The target is molybdopterin adenylyltransferase from Eggerthellales.

Target sequence: MKFAIITCSDTRTLETDTAGNVLEELIAEKGWTCVSHVVTTDERSLIAQAIVTACGRFEADIVITCGGTGLSPRDVTPEATEDVCDRPVPGIAEGMRAYSMKFTNRAMLSRAMCMQRGKTLVINFPGSEKAVRENWEAVNEVLEHALAMMDGQGH

Starting minibinder: FEEFAERLFELHRRGEISKELREKGGEFFWEIVRLRKRVRKEAKEAGFSEEEAERLFERIAEPRRKKFLEEFRREVEEEERERRRRR

Predicted structure:
Amino acid sequence: MKFAIITCSDTRTLETDTAGNVLEELIAEKGWTCVSHVVTTDERSLIAQAIVTACGRFEADIVITCGGTGLSPRDVTPEATEDVCDRPVPGIAEGMRAYSMKFTNRAMLSRAMCMQRGKTLVINFPGSEKAVRENWEAVNEVLEHALAMMDGQGH
Amino acid sequence: FEEFAERLFELHRRGEISKELREKGGEFFWEIVRLRKRVRKEAKEAGFSEEEAERLFERIAEPRRKKFLEEFRREVEEEERERRRRR
Repeated sequence: MKFAIITCSDTRTLETDTAGNVLEELIAEKGWTCVSHVVTTDERSLIAQAIVTACGRFEADIVITCGGTGLSPRDVTPEATEDVCDRPVPGIAEGMRAYSMKFTNRAMLSRAMCMQRGKTLVINFPGSEKAVRENWEAVNEVLEHALAMMDGQGH
Repeated sequence: FEEFAERLFELHRRGEISKELREKGGEFFWEIVRLRKRVRKEAKEAGFSEEEAERLFERIAEPRRKKFLEEFRREVEEEERERRRRR
């Protein structure tokens, strides 16, 4: 499986993106490939452009965003995702929140989404290293089956 | 649309792009996203396939995107030249 990582942060650079780097490690541990890892600011249009670029140029099977899922006016990653994606996959986002509630009640404040864009699955993750590990644990085992279903194999 | 988004994203990421140009690029991208959603919705309601709807959108949007990208690229490159002269 091919992954693209998009970190959404006004303050991080690629060199300081600890959450995105952890995600690269987790992907590699599963034997999967990270084909792109970028950092962009919390600008709605830039995040959306990054998502479309990951789907098109890099042909990602799965796009994971890191950050921008909270309640701040600058937290716009779900809206950027909705701008350029086709169909919601609410069960993934619900599963991630339910799993995260085991660690903190603040998980109920997450506005994270999961959506399909063509043959690509786009998933919003929180921006901290700890939260990335927790959300990866919640979803990593269903991703291969999800892609098979999107190809029409898992009927 | 993917090629347009990619080219615009590359221009936005050239680092020292001004706030004014970043906002200009973002506003135009937003206009295109809204246009795409509207055209695809109306075409689907009229019985067109997803592929036909996308082709219709591309025909409508292509001249505007091409013109915008040409102008925007020149503006970004001019800002870069001005910054280099100041160094």

All structures and binding outcomes here are computed, not measured.

## Mutant 1: Glu2→Leu + Trp30→Asn

Glu2, in the binder's first helix, touches the target's Val52 and Gly56 and forms a salt bridge with its Arg117. Trp30, in the second helix, rests against target Arg44 and Asp83. Carrying both replacements, the binder is probably much weaker than the starting design, which remains our template, the best design so far.

Leu2 keeps the Val52 and Gly56 contacts but has no charge to offer Arg117, while Asn30 only grazes target Ser45. Losing either the charge pair or the large hydrophobic side chain could be responsible.

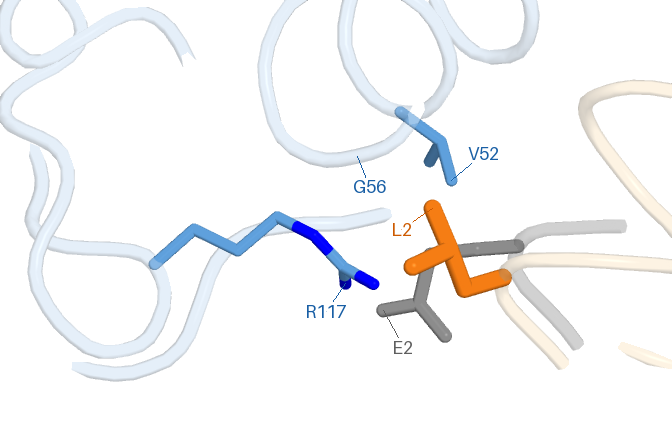
Glu2→Leu beside target Val52, Gly56 and Arg117, with the old side chain gray, the new one orange and target residues blue. The close-ups each come from a single predicted structure, whose polar contacts are dashed; a bond that most other predictions lack is treated as absent in the text.

## Mutant 2: Glu2→Asp + Trp30→Leu

The same positions change, Glu2 by the target's Arg117 and Trp30 by its Arg44 and Asp83. The predicted result is a clear improvement, and this mutant becomes the template.

Asp2 preserves the salt bridge, Leu30 settles against target Ser45, and binder Arg22 now reaches target Leu46. An acid at 2 and a compact hydrophobic residue at 30 seem to suit the site, though their contributions can't be separated.

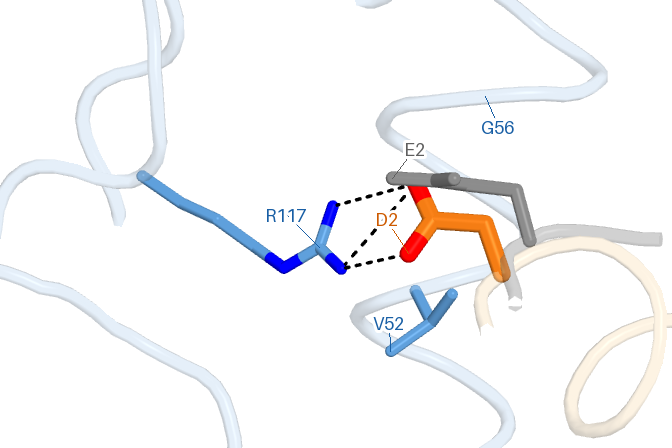
Glu2→Asp with target Val52, Gly56 and Arg117.

## Mutant 3: Leu8→Ala + Val33→Ser

Binder Leu8 lies against the target's Gln49, and Val33 against its Asp83. Relative to the template, this mutant probably binds far worse.

Ala8 makes no lasting contact, and Ser33 just brushes target Asp83 and Val84. The binder shifts position, and Asp2 loses its salt bridge. Trimming nonpolar side chains on both helices may remove the support that holds them in place.

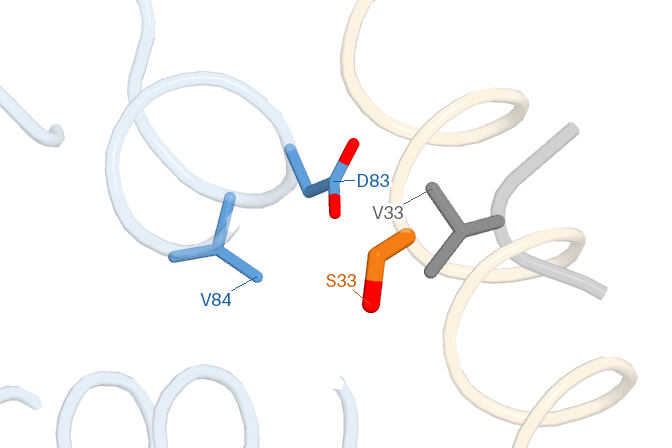
Val33→Ser with target Asp83 and Val84.

## Mutant 4: Glu6→Tyr + Glu10→Asn

Both glutamates face the target's Arg57. Glu6 touches it and neighboring Thr53 and hydrogen-bonds to the Arg57 backbone, while Glu10 forms a salt bridge with the side chain. This variant is predicted to bind about as well as the template, which stays unchanged.

Tyr6 still touches Thr53 and Arg57, but Asn10 loses contact. Binder Glu3 picks up a salt bridge to Arg57, so one acid may be standing in for another.

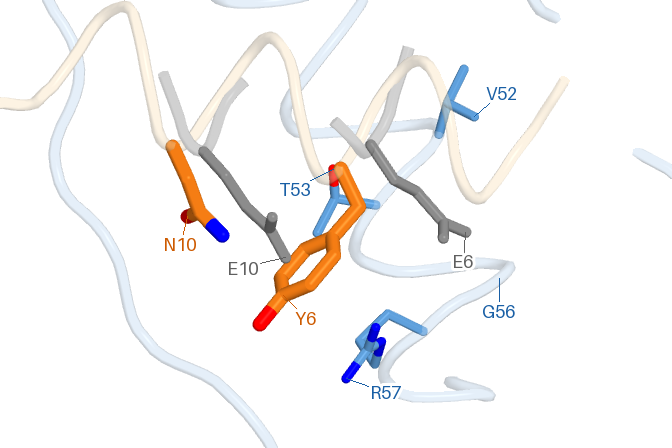
Glu6→Tyr + Glu10→Asn with target Val52, Thr53, Gly56 and Arg57.

## Mutant 5: Arg13→Trp + Phe29→Tyr

Binder Arg13 touches Val38 in a target strand, and Phe29 sits against Ser45, Ala48 and Gln49 in a target helix. Binding after these replacements is expected to be much weaker.

Trp13 reaches both Val38 and Val39, and Tyr29 keeps the same neighbors. Binder Phe1 and Arg22 lose contacts, but little here explains so large a drop. One possibility is that the tyrosine hydroxyl is costly to bury.

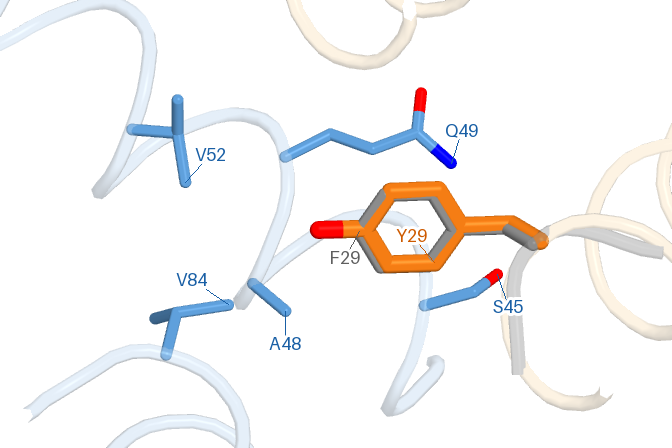
Phe29→Tyr with target Ser45, Ala48, Gln49, Val52 and Val84.

## Mutant 6: Phe1→Gln + Phe29→Trp

Phe1, at the binder's tip, touches the target's Val84, and Phe29 lies along its Ser45, Ala48 and Gln49. With these replacements, the binder is probably far weaker than the template.

Gln1 has no stable partner. Trp29 leaves Ser45 and extends to target Val52 and Val84, while binder Ala5 and Leu8 lose their contacts. The larger ring may nudge the first helix aside, or the loss of nonpolar Phe1 may be the problem.

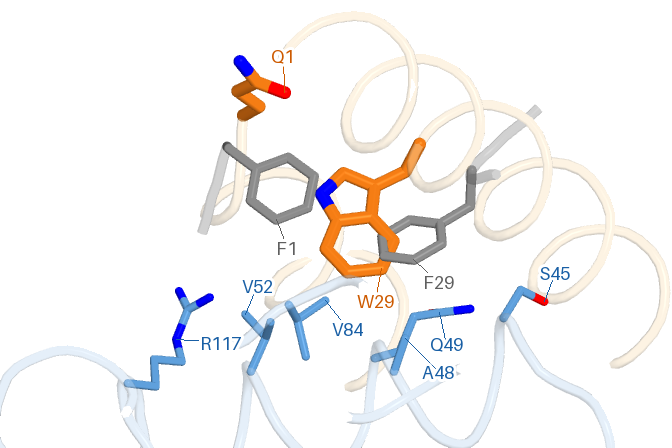
Phe1→Gln + Phe29→Trp with target Ser45, Ala48, Gln49, Val52, Val84 and Arg117.

## Mutant 7: Phe1→Trp + Phe29→Met

Here both phenylalanines give way to other hydrophobic residues, Phe1 by the target's Val84 and Phe29 by its Ala48 and Gln49. In sum, the prediction is a major setback.

The modelled complex is too uncertain to assign contacts. Hydrophobicity alone may be insufficient, with shape mattering at one or both positions.

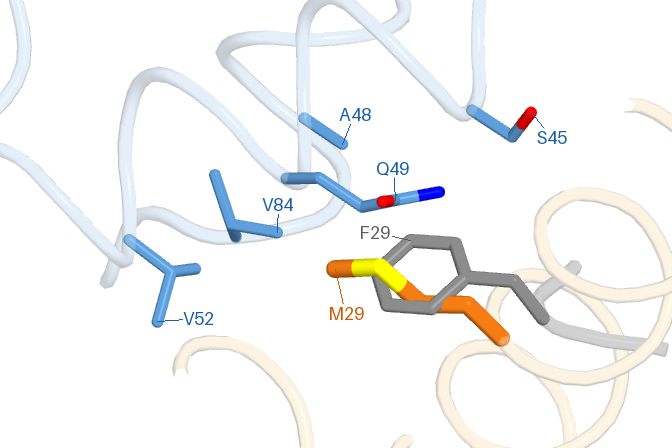
Phe29→Met with target Ser45, Ala48, Gln49, Val52 and Val84.

## Mutant 8: Leu8→Arg + Glu10→Asp

Binder Leu8 leans on the target's Gln49, and Glu10 pairs with its Arg57. Compared with the template, this mutant probably binds much worse.

No reliable binding position emerges. Since mutant 4 tolerates losing the Glu10 salt bridge, the likelier cause is the long, charged arginine in a spot that leucine filled.

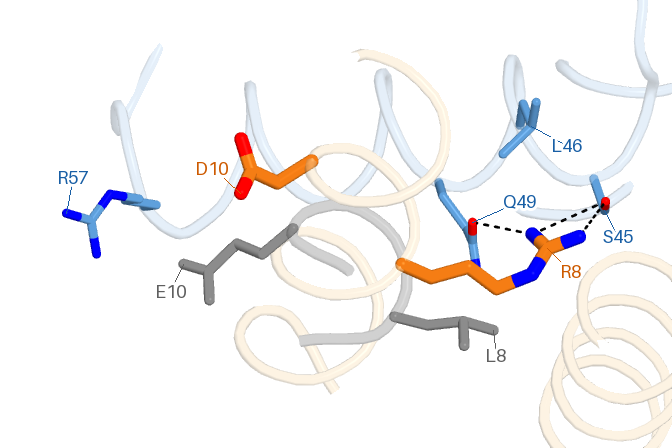
Leu8→Arg + Glu10→Asp with target Ser45, Leu46, Gln49 and Arg57.

## Mutant 9: Phe1→Pro + Lys37→Arg

Binder Phe1 contacts the target's Val84, while Lys37, in the second helix, lies against its Asp83 and forms a salt bridge with it. This variant is predicted to be a much weaker binder than the template.

Pro1 makes no lasting contact. Arg37 keeps the salt bridge and hydrogen-bonds to the backbone of target Glu82, while binder Phe29 slips off Ser45. The missing ring at position 1 is a plausible cause, but arginine could carry its own cost.

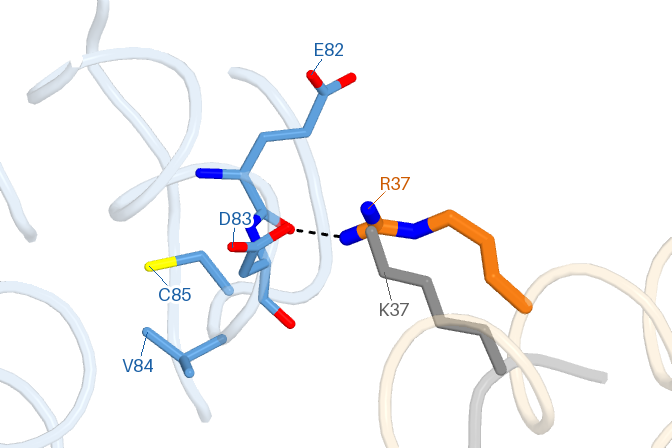
Lys37→Arg with target Glu82, Asp83, Val84 and Cys85.

## Mutant 10: Leu8→Val + Phe9→Leu

Binder Leu8 and Phe9 both touch the target's Gln49. Phe9 also covers target Ala50 and Thr53, and its backbone hydrogen-bonds to Gln49. Binding after this pair of replacements is computed to be far weaker.

The binder's placement becomes uncertain. Both new residues are hydrophobic but smaller, so they may underfill this surface, and valine is also less comfortable in a helix.

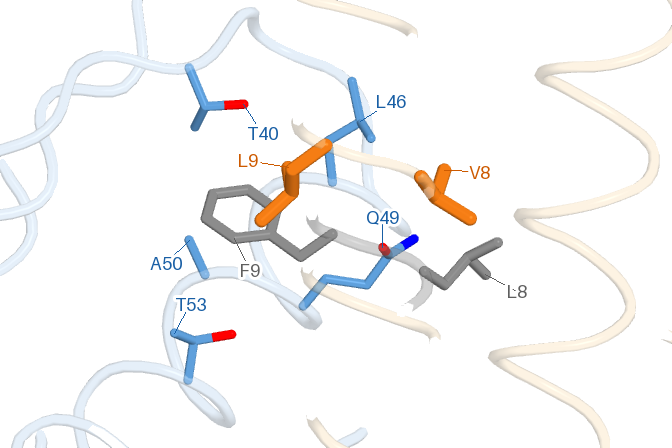
Leu8→Val + Phe9→Leu with target Thr40, Leu46, Gln49, Ala50 and Thr53.

## Mutant 11: Phe9→Gln + His12→Gln

Binder Phe9 spans the target's Gln49, Ala50 and Thr53. One turn along, His12 touches target Leu46 and hydrogen-bonds to Gln49. Carrying two glutamines here, the binder is probably much weaker than the template.

Gln9 hydrogen-bonds to Thr53 and Gln12 to Gln49, but the snug contacts of both rings disappear. Hydrogen bonds seem a poor substitute, perhaps because water already satisfies these polar groups before binding.

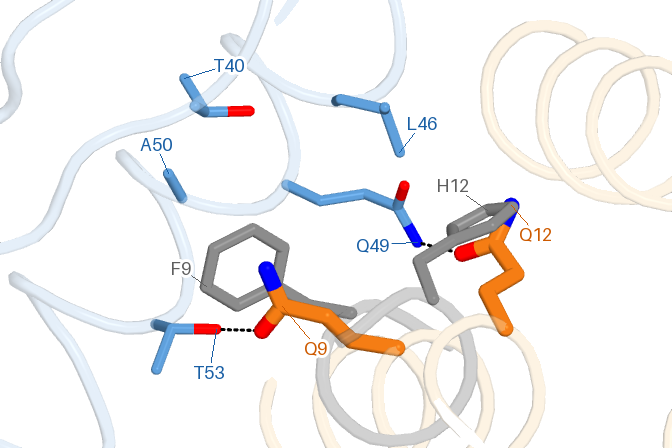
Phe9→Gln + His12→Gln with target Thr40, Leu46, Gln49, Ala50 and Thr53.

## Mutant 12: Phe9→Asp + Glu10→Ile

Binder Phe9 lies over the target's Gln49, Ala50 and Thr53, and Glu10 pairs with its Arg57. The predicted verdict is a setback, though milder than the preceding ones.

Asp9 keeps the Gln49 contact and backbone bond and hydrogen-bonds to Thr53, but leaves Ala50 uncovered. Ile10 only skims Arg57. The lost ring and salt bridge may both cost something, while the retained grip on Gln49 may soften the fall.

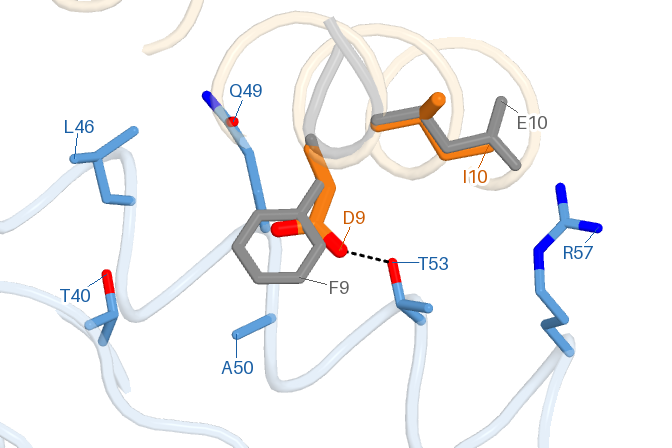
Phe9→Asp + Glu10→Ile with target Thr40, Leu46, Gln49, Ala50, Thr53 and Arg57.

## Mutant 13: Phe9→Tyr + Phe29→Thr

These phenylalanines meet the same target helix, Phe9 at Gln49, Ala50 and Thr53, and Phe29 at Ser45, Ala48 and Gln49. Relative to the template, the mutant probably binds far worse.

No dependable arrangement of the complex is found. Threonine offers much less surface than Phe29, and the Tyr9 hydroxyl may fit poorly; either could account for the result.

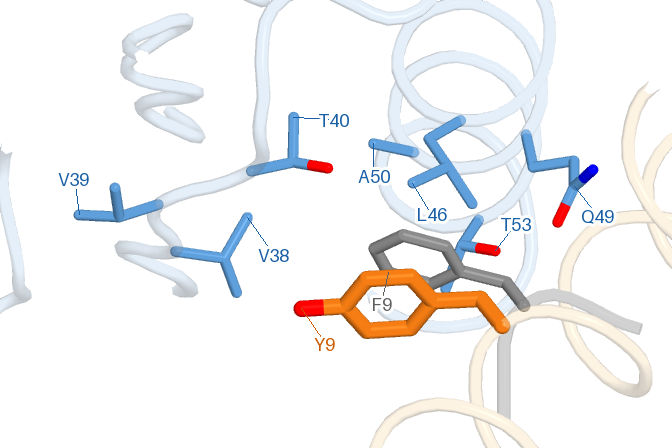
Phe9→Tyr, overlaid on the template's pose, with target Val38, Val39, Thr40, Leu46, Gln49, Ala50 and Thr53.

## Mutant 14: Phe9→Ser + Gly26→Leu

Binder Phe9 covers the target's Gln49, Ala50 and Thr53, while Gly26, in the second helix, just grazes its Ser45. This variant is expected to be a far weaker binder than the template.

Its position on the target is unresolved. Serine likely leaves a gap where the ring was, and leucine may crowd a spot where glycine allows a close approach.

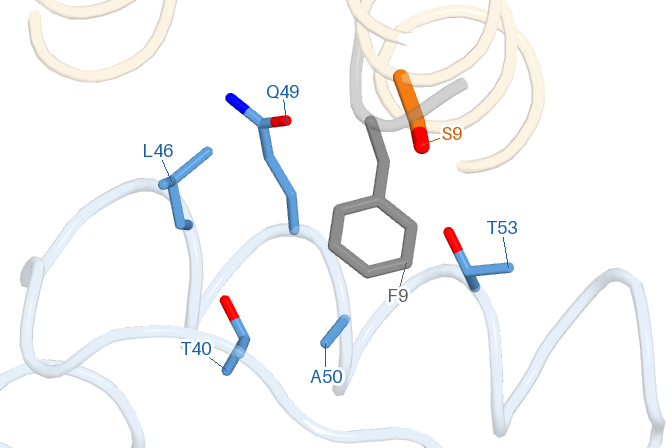
Phe9→Ser with target Thr40, Leu46, Gln49, Ala50 and Thr53.

## Mutant 15: His12→Ile + Lys37→Arg

Binder His12 touches the target's Leu46 and hydrogen-bonds to its Gln49, and Lys37 pairs with its Asp83. Binding after these replacements is predicted to be much weaker.

Ile12 keeps Leu46 but cannot make the hydrogen bond. Arg37 again engages Asp83 and the Glu82 backbone, but now also lies near the target's positively charged Arg44. Both the missing bond and charge repulsion may contribute.

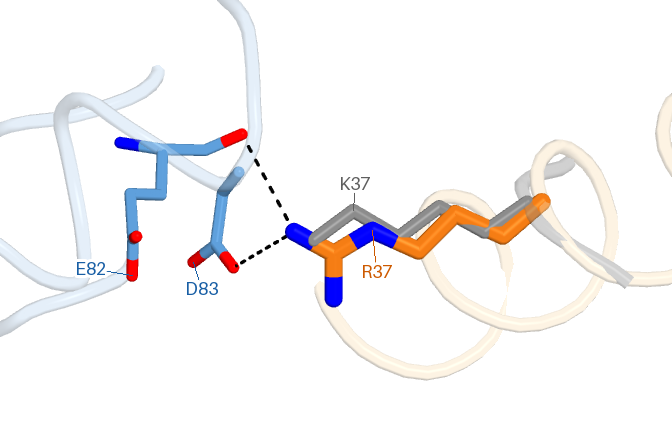
Lys37→Arg with target Glu82 and Asp83.

## Mutant 16: Glu6→Ala + Ile60→Leu

Binder Glu6 touches the target's Thr53 and Arg57 and hydrogen-bonds to the Arg57 backbone. Ile60, in the binder's third helix, has no regular contact with the target. Carrying these replacements, the binder is probably stronger than the template, and both are kept.

Ala6 still touches Thr53 and Arg57. As in mutant 4, binder Glu3 gains a salt bridge to Arg57, and this time Glu10 is still there to pair with it too. Leu60 stays out of contact. Alanine and leucine both favor helices, so a steadier fold could also help.

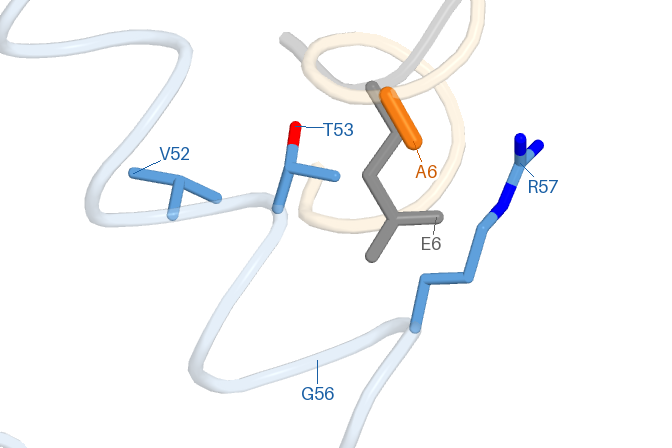
Glu6→Ala with target Val52, Thr53, Gly56 and Arg57.

## What the predictions favor

The best design is mutant 16, which combines Glu2→Asp + Glu6→Ala + Trp30→Leu + Ile60→Leu and is predicted to bind far better than the starting design, with a confidently modelled interface.

Final sequence: FDEFAARLFELHRRGEISKELREKGGEFFLEIVRLRKRVRKEAKEAGFSEEEAERLFERLAEPRRKKFLEEFRREVEEEERERRRRR

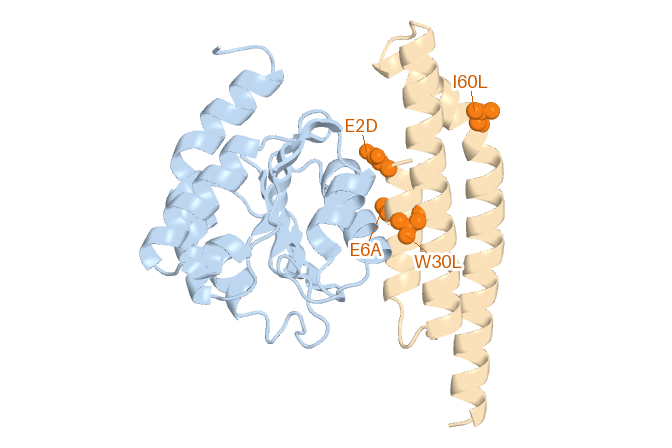
The whole final complex, with the target pale blue, the binder pale orange and side chains that differ from the start as orange spheres.

Replacements always came in pairs, so lessons about single positions are inferences. The predictions favor a closely fitted, mostly nonpolar core against the target helix from Ser45 to Thr53. On the binder, that means phenylalanine at 9 and 29, leucine at 8 and 30, and a histidine at 12 that both touches target Leu46 and hydrogen-bonds to Gln49. Binder Phe1 and Val33 extend this surface to target Val52 and Asp83, and Gly26 lets the backbone bond to target Ser45.

Around the core, they favor complementary charges. Binder Asp2 meets target Arg117, and Glu3 and Glu10 meet Arg57, with alanine sufficient at position 6. Binder Arg22, Lys37 and Arg40 pair with target Glu43, Asp83 and Asp86, respectively.

The changes to avoid are shrinking the core side chains, making them polar or charged, and removing the acid at position 2. Even conservative swaps deserve caution: every mutant that replaces the binder's Phe1, Leu8, Phe9, His12, Phe29 or Lys37 is predicted to bind worse.